A small binder has a mixed surface to match at this site on a bacterial Dabb family protein. Nonpolar side chains lie among acidic and basic ones, spread over helices, strands and loops. Covering the nonpolar groups can release ordered water, but covering a charge costs energy unless the binder supplies a partner for it.

Target sequence: MVYHIVMWNFLDSMTEEEKKSAGSRIKEELMAVKEQVKGAISIEVILSPLSSSNMEMALMSSFENEKALKQYQEHPAHLKAADYIRKVTCSRACMDYEI

Starting binder, a minibinder of 76 residues: GGEEEEEELSEETRARVEALAERMFRRYQEYPEENGWSDDDARETIYEDIREFAYEAPSTDPEDFERRARRYLSYA

A model of the two together, with the target as the first chain:
Amino acid sequence: MVYHIVMWNFLDSMTEEEKKSAGSRIKEELMAVKEQVKGAISIEVILSPLSSSNMEMALMSSFENEKALKQYQEHPAHLKAADYIRKVTCSRACMDYEI
Amino acid sequence: GGEEEEEELSEETRARVEALAERMFRRYQEYPEENGWSDDDARETIYEDIREFAYEAPSTDPEDFERRARRYLSYA
Repeated sequence: MVYHIVMWNFLDSMTEEEKKSAGSRIKEELMAVKEQVKGAISIEVILSPLSSSNMEMALMSSFENEKALKQYQEHPAHLKAADYIRKVTCSRACMDYEI
Repeated sequence: GGEEEEEELSEETRARVEALAERMFRRYQEYPEENGWSDDDARETIYEDIREFAYEAPSTDPEDFERRARRYLSYA
């Protein structure tokens, strides 16, 4: 099983309303990619961090194997979602691991 | 030919973009029925995003091109 964890902040120029709207769109788009990729086991987008957090959004996901993760990341629907996310976020951190 | 250095970087980079795009498109075809995605739309999306990476990182070492392109595209 492969786990894929990504964290971001939204751009400092964005209002709280813009962050909420962007987060909702990102969650919808990433969940839609899950339905199109064989071997995607779970995808969760976290938009309500506790006050102890220094990151505003997290993707918590899991895949059957590295091939499935690669297919998710290469899928055209993901590419479109990633393009939007790249334009509204910063400070990306990622950890991929296998258990 | 033209200037070897200029032509090599331009032609070689274009070939790398096309090669990676074709490999990614073939992998996409393992799932041939996608909501709202024709083969033409998928191929165009893949190609354009890899081309965008190539513009963002024109000095990428050829041996690292695919790894760095995939990192760029795998933003989420």

Every structure and binding effect described here came from computation, not experiment.

In the starting model, the binder's three helices lay against the target's helical stretch from Lys70 to Arg86. Its tail, ending in Tyr75 and Ala76, reached toward the target's Trp8 and Arg92. Each candidate carried mutations in the binder and was compared with the current lead, initially this starting design.

## Candidate 1: W37I and Y75I

Together, W37I and Y75I were predicted to be severely damaging. The binder's loop residue Trp37 had rested on the target's Pro76, Ala77 and Lys80. Its Tyr75 had packed against the target's Trp8, Ile85, Arg86 and Arg92 and hydrogen-bonded to Thr89. Isoleucine offers neither a flat ring nor a hydroxyl, but the candidate could not be placed reliably, so its new contacts were unknown.

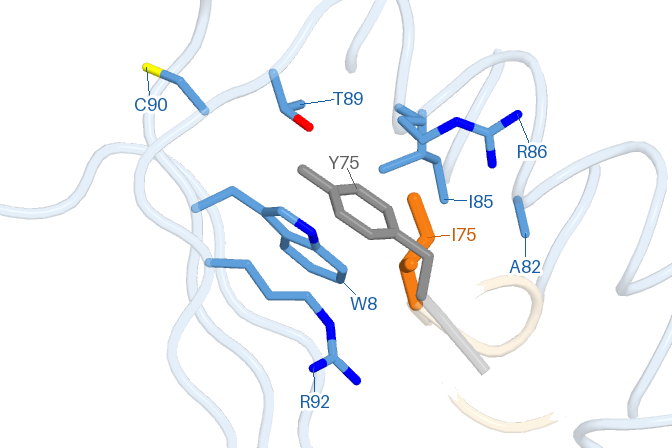
Y75I near the target's Trp8, Ile85, Arg86 and Arg92, with the old side chain gray, the new one orange and target residues blue. Each close-up shows one of several predicted models, with close polar atoms joined by dashes; the discussion ignores those that don't recur across predictions.

## Candidate 2: W37Y

W37Y alone was predicted to be tolerated. Tyrosine covered the same target residues as tryptophan, Pro76, Ala77 and Lys80, suggesting that the smaller ring was an adequate substitute. With no clear gain, the starting design remained the current lead.

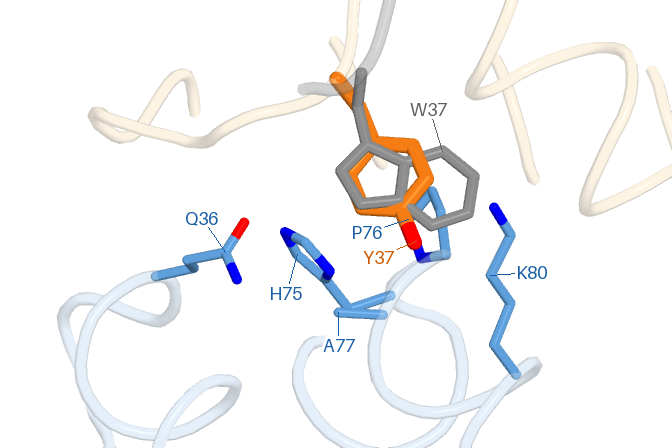
W37Y beside the target's Pro76, Ala77 and Lys80.

## Candidate 3: Y31Q and A42Q

With Y31Q and A42Q, the modelled interface deteriorated. Tyr31, in the binder's first helix, had touched the target's Gln71, while Ala42, in its second, had touched the target's Pro76. Flexible, polar glutamines may have fitted these surfaces less well, although the binding position was too uncertain to show how.

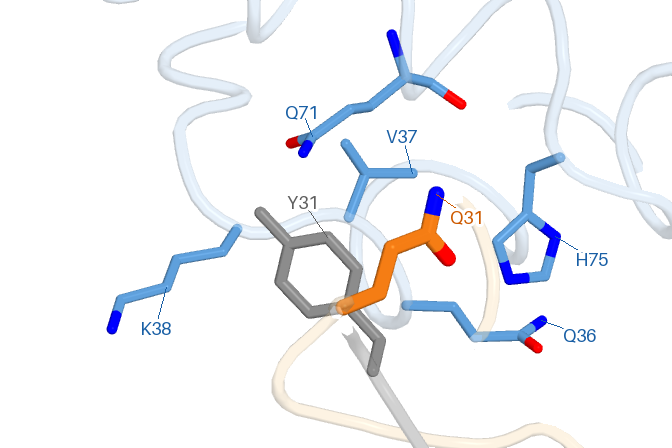
Y31Q near the target's Gln71 and His75, with the variant laid onto the earlier design's pose.

## Candidate 4: A76Q

The single mutation A76Q underperformed in silico. The binder's terminal Ala76 had nestled against the target's Trp8 and His78, with backbone hydrogen bonds to the target's His4 and Tyr72. A longer, polar side chain may have been hard to accommodate there, but no dependable pose emerged to support that inference.

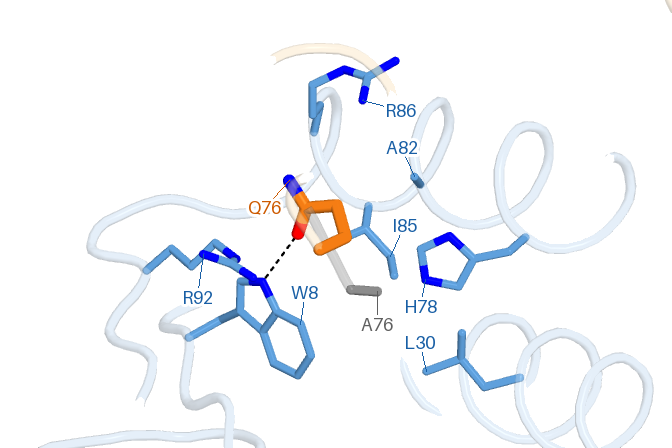
A76Q among the target's Trp8, Leu30, His78 and Ala82.

## Candidate 5: E34T and D49S

The modelled interface improved greatly with E34T and D49S, and this candidate became the current lead. In the binder's loop, Glu34 had lacked a regular partner, whereas Thr34 touched the target's Lys38. In the second helix, Ser49 packed against the target's Leu79, as Asp49 had. Removing a charge beside that leucine may have lowered the cost of shedding water, though this comparison could not separate the two mutations.

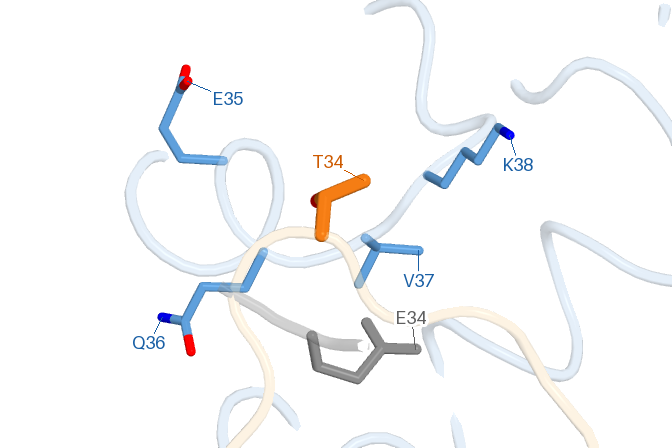
E34T near the target's Gln36, Val37 and Lys38, with the old binder laid onto the new pose.

## Candidate 6: W37S

W37S performed about as well in silico as the current lead and was not kept. The binder's Trp37 had hydrogen-bonded to the target's Gln36 and covered Pro76, Ala77 and Lys80, whereas serine made no lasting contact. The ring therefore seemed dispensable, which pointed to Y75I as the likelier source of trouble in candidate 1.

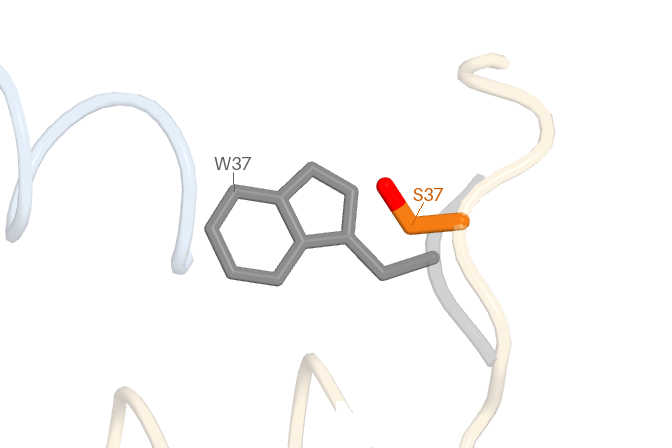
W37S, with the old binder laid onto the new pose and no target residue close enough to draw.

## Candidate 7: S74A

S74A was predicted to be advantageous and was carried into the current lead. Like serine, alanine at this tail position packed against the target's Gln73 and formed a backbone hydrogen bond to Arg92. Elsewhere, the binder's Trp37 lost touch with the target's Lys80. These contacts did not explain the gain; perhaps the serine hydroxyl had been partly buried without a partner.

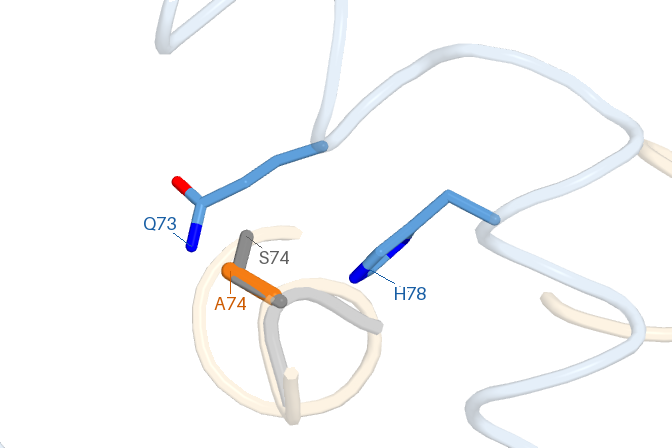
S74A beside the target's Gln73 and His78.

## Candidate 8: R27W, Y31M, Y72E and A76I

The combination of R27W, Y31M, Y72E and A76I underperformed in silico. The binder's Trp27 packed along the target's Lys70, Gln71 and Glu74, but replaced arginine's salt bridge to Glu74 with a hydrogen bond. Its Met31 left the target's Lys67 for Glu74 and His75, still touching Gln71, and its Glu72 traded packing on the target's Arg86 for a salt bridge. The binder's Ile76 reached further, to the target's Leu30, Ala81, Ala82 and Ile85. Wider contact did not give a better prediction, and no single cause could be assigned.

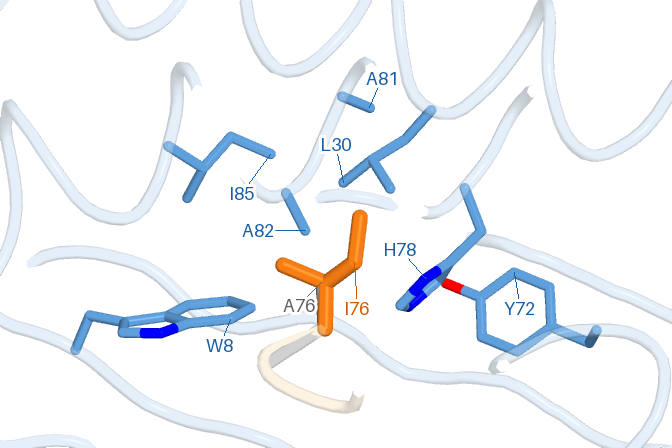
A76I among the target's Trp8, Leu30, His78, Ala82 and Ile85.

## Candidate 9: I46L

I46L caused the modelled interface to deteriorate sharply. Ile46, in the binder's second helix, had spanned the target's Pro76 and Leu79; leucine reached only Leu79. Minor contacts gained elsewhere did not compensate. The two side chains are isomers that branch at different carbons, so shape probably mattered here beyond hydrophobicity alone.

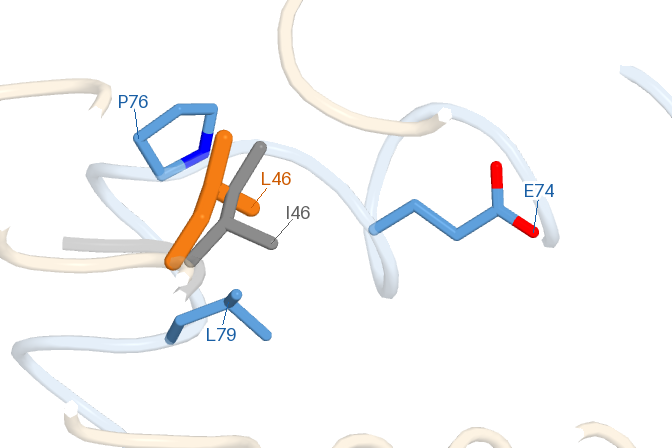
I46L beside the target's Glu74, Pro76 and Leu79.

## Candidate 10: Y28R, T34S, Y72R and A76L

A candidate carrying Y28R, T34S, Y72R and A76L underperformed by a wide margin in silico. The binder's Tyr28 had covered the target's His75 and Pro76, but arginine kept only Pro76. Binder position 34 had no consistent contact before or after. The binder's Arg72 formed a salt bridge with the target's Asp83 while sitting close to the like-charged Arg86, and its Leu76 spread out much as isoleucine had. Lost ring packing, repulsion or crowding could each have contributed.

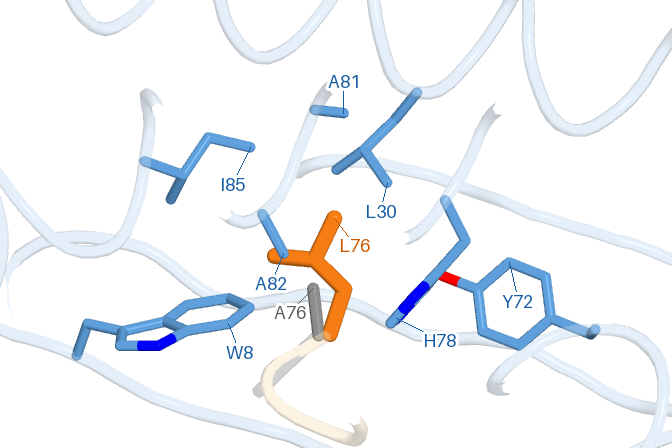
A76L among the target's Trp8, Leu30, His78, Ala82 and Ile85.

## Candidate 11: P32S, T34G, W37Y and T45I

As a group, P32S, T34G, W37Y and T45I were predicted to be advantageous, and all four entered the current lead. Binder positions 32 and 34 had no stable target contact in either form. The binder's Tyr37 gave up the hydrogen bond to the target's Gln36 and added His75 to its packing on Pro76 and Ala77. Its Ile45 touched the target's Lys80 as well as Pro76, plausibly because isoleucine suits the hydrocarbon parts of lysine and proline. W37Y alone had earlier been neutral, and the credit could not be divided.

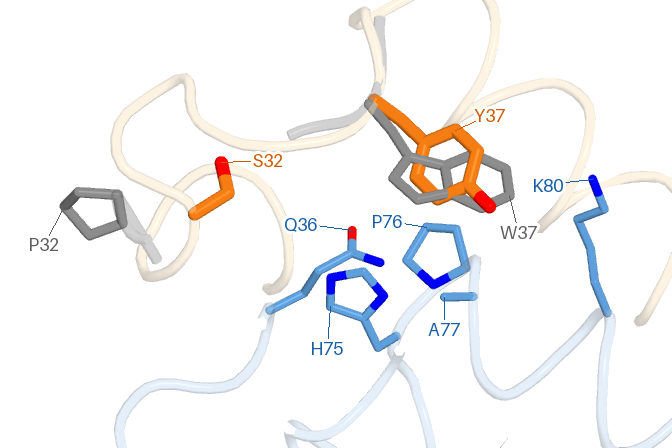
W37Y and P32S, with the target's Gln36, His75, Pro76, Ala77 and Lys80.

## Candidate 12: R27L, R70V, Y72N and L73F

The modelled interface deteriorated under R27L, R70V, Y72N and L73F. The binder's Arg27 and Arg70 had both formed salt bridges with the target's Glu74, which their replacements only grazed. Its Asn72 exchanged packing on the target's Arg86 for a hydrogen bond, and its Phe73 stayed on the target's Leu79. Despite new hydrogen bonds elsewhere, leaving Glu74 without its countercharges may have cost more than was saved by easing repulsion from the target's Lys70.

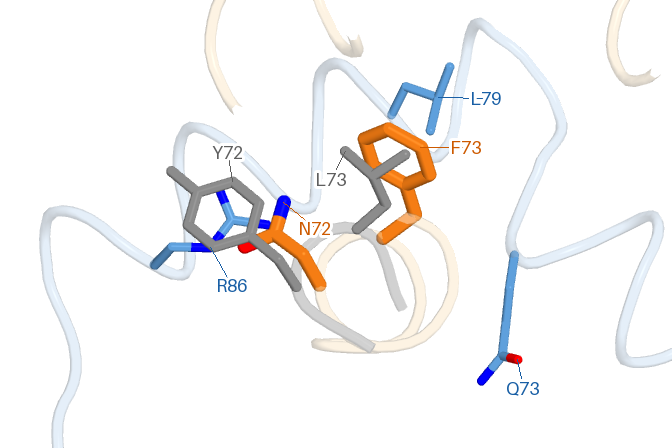
L73F and Y72N near the target's Gln73, Leu79 and Arg86.

## Candidate 13: S49D

S49D, which restored the original residue, was predicted to be damaging. The binder's Ser49 had packed against the target's Leu79, whereas aspartate lost that contact and lay near the target's Asp83. Repulsion between the carboxylates was a plausible cause. This isolated reversal also suggested that D49S had supplied at least part of the gain in candidate 5.

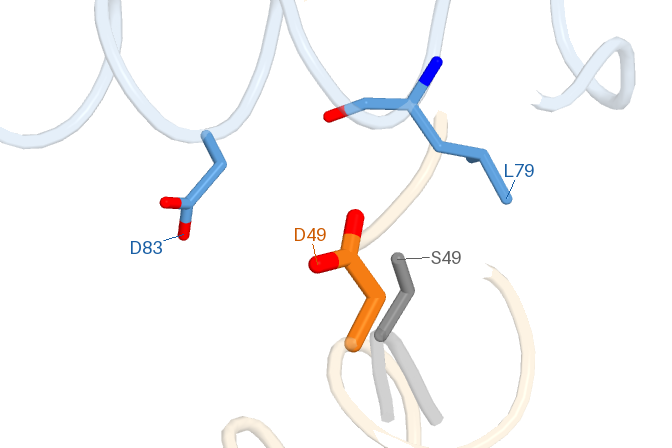
S49D beside the target's Leu79 and Asp83.

## Candidate 14: E18A

E18A left the modelled interface essentially unchanged. Neither glutamate nor alanine at this position in the binder's first helix engaged the target consistently, which probably explained the indifference. The current lead stood.

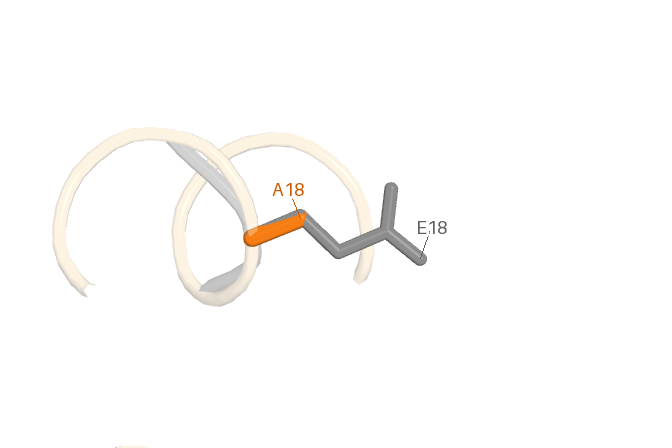
E18A, with no target residue near enough to be shown.

## Candidate 15: Y31L, I45R, E52N and L73I

Combining Y31L, I45R, E52N and L73I was predicted to be damaging. The binder's Leu31 still touched the target's Gln71, but lost tyrosine's hydrogen bond to that residue's backbone and its packing on His75. The binder's Arg45 added the target's Leu79 to Pro76 and Lys80, while its residues 52 and 73 kept their earlier contacts. The salt bridge from the binder's Arg27 to the target's Glu74 also disappeared, so a loosened first helix was one possible explanation.

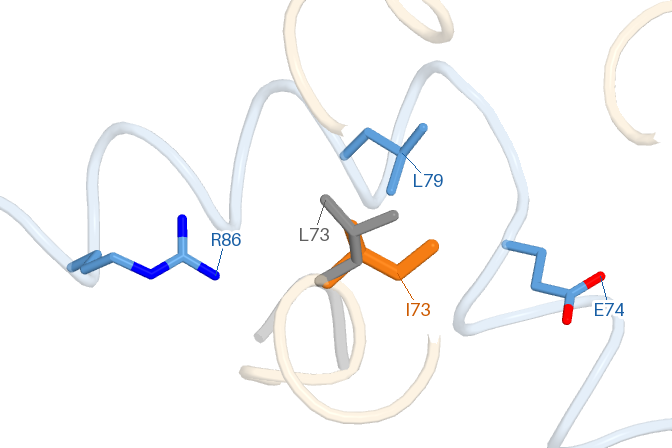
L73I near the target's Glu74, Leu79 and Arg86.

## Candidate 16: R27H, Y37N, A42L and Y75Q

With R27H, Y37N, A42L and Y75Q, the modelled interface deteriorated badly. The binder shifted, and its His27 and Asn37 held none of their predecessors' contacts. Its Leu42 packed on the target's Pro76 and Lys80, but its Gln75 retained only the target's Arg92. Losing the tail's ring and a salt bridge together may have let the binder slide.

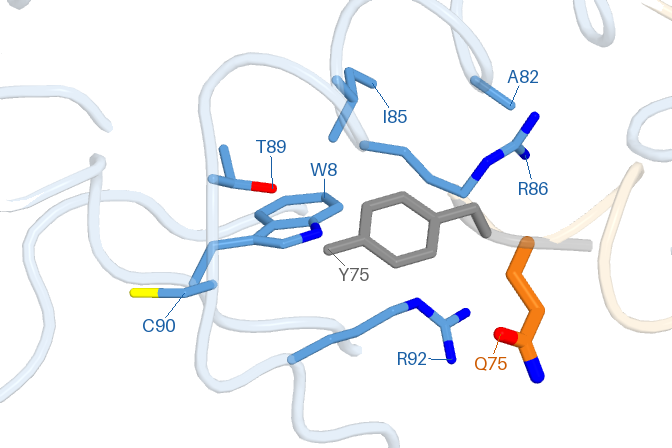
Y75Q near the target's Trp8, Ile85, Arg86, Thr89 and Arg92.

## Candidate 17: Y72S and Y75G

Y72S with Y75G underperformed heavily in silico. The binder's Ser72 and Gly75 kept their backbone hydrogen bonds to the target's Arg86 and Arg92, respectively. Gone were the rings' packing on the target's Trp8, Ile85, Arg86 and Arg92 and the hydrogen bond to Thr89. Backbone bonding alone was apparently not enough.

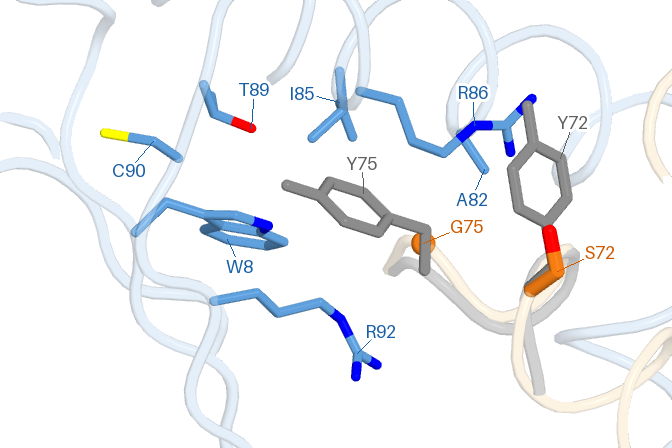
Y75G and Y72S, with the target's Trp8, Ile85, Arg86, Thr89 and Arg92.

## Candidate 18: Y75N and A76K

The pair Y75N and A76K was predicted to be highly damaging. The binder's Asn75 merely brushed the target's Arg92. Its Lys76 abandoned alanine's backbone hydrogen bonds and packing, instead touching the target's Ala82 and forming a salt bridge with Asp83. The whole binder shifted, separating its Ile46 from the target's Leu79. The new salt bridge seemed a poor exchange for a seated tail.

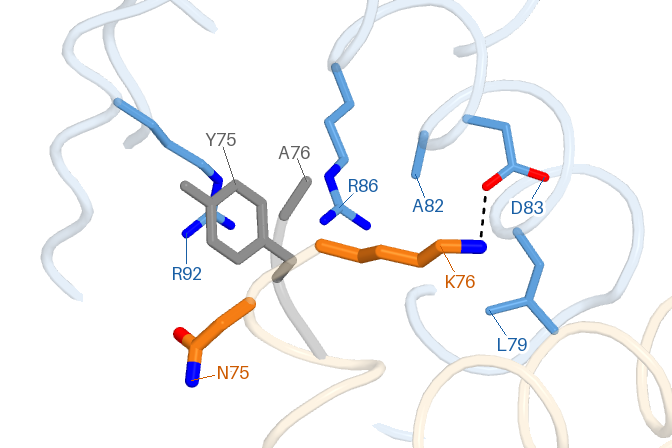
A76K and Y75N near the target's Ala82, Asp83, Arg86 and Arg92, with the old binder laid onto the new pose.

## What the predictions favored

Candidate 11 was the best design overall, with a confidently modelled interface that far outperformed the start in silico. Relative to the start, it carried P32S, E34G, W37Y, T45I, D49S and S74A.

Final binder: GGEEEEEELSEETRARVEALAERMFRRYQEYSEGNGYSDDDAREIIYESIREFAYEAPSTDPEDFERRARRYLAYA

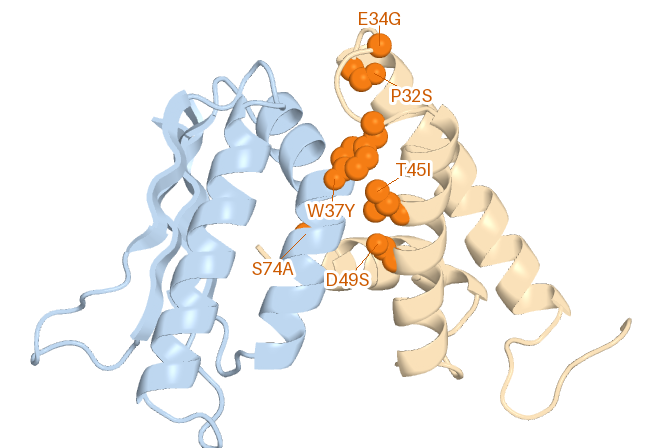
The final complex, with the target pale blue, the binder pale orange and side chains that differ from the start as orange spheres.

At the binder's tail, the predictions favored alanine at 74, tyrosine at 75 and a small residue at 76, whose backbone bonded to the target. Every candidate that replaced the binder's Tyr75 fared far worse, although it was never mutated alone. Every candidate with a larger residue 76 also lost ground.

Over the target's Pro76 and Leu79, they favored isoleucine at binder position 46, where even leucine was costly, and uncharged serine at 49. Evidence from grouped mutations, and therefore less certain, supported the binder's Ile45, its tyrosines at 28, 31 and 72, and its arginines at 27 and 70 facing the target's Glu74. Binder positions 18 and 37 appeared permissive.

The changes to avoid, according to these predictions, were an acid at binder position 49 near the target's Asp83, the loss of the tail's aromatic ring, and extra bulk added at the terminus merely to reach more of the target.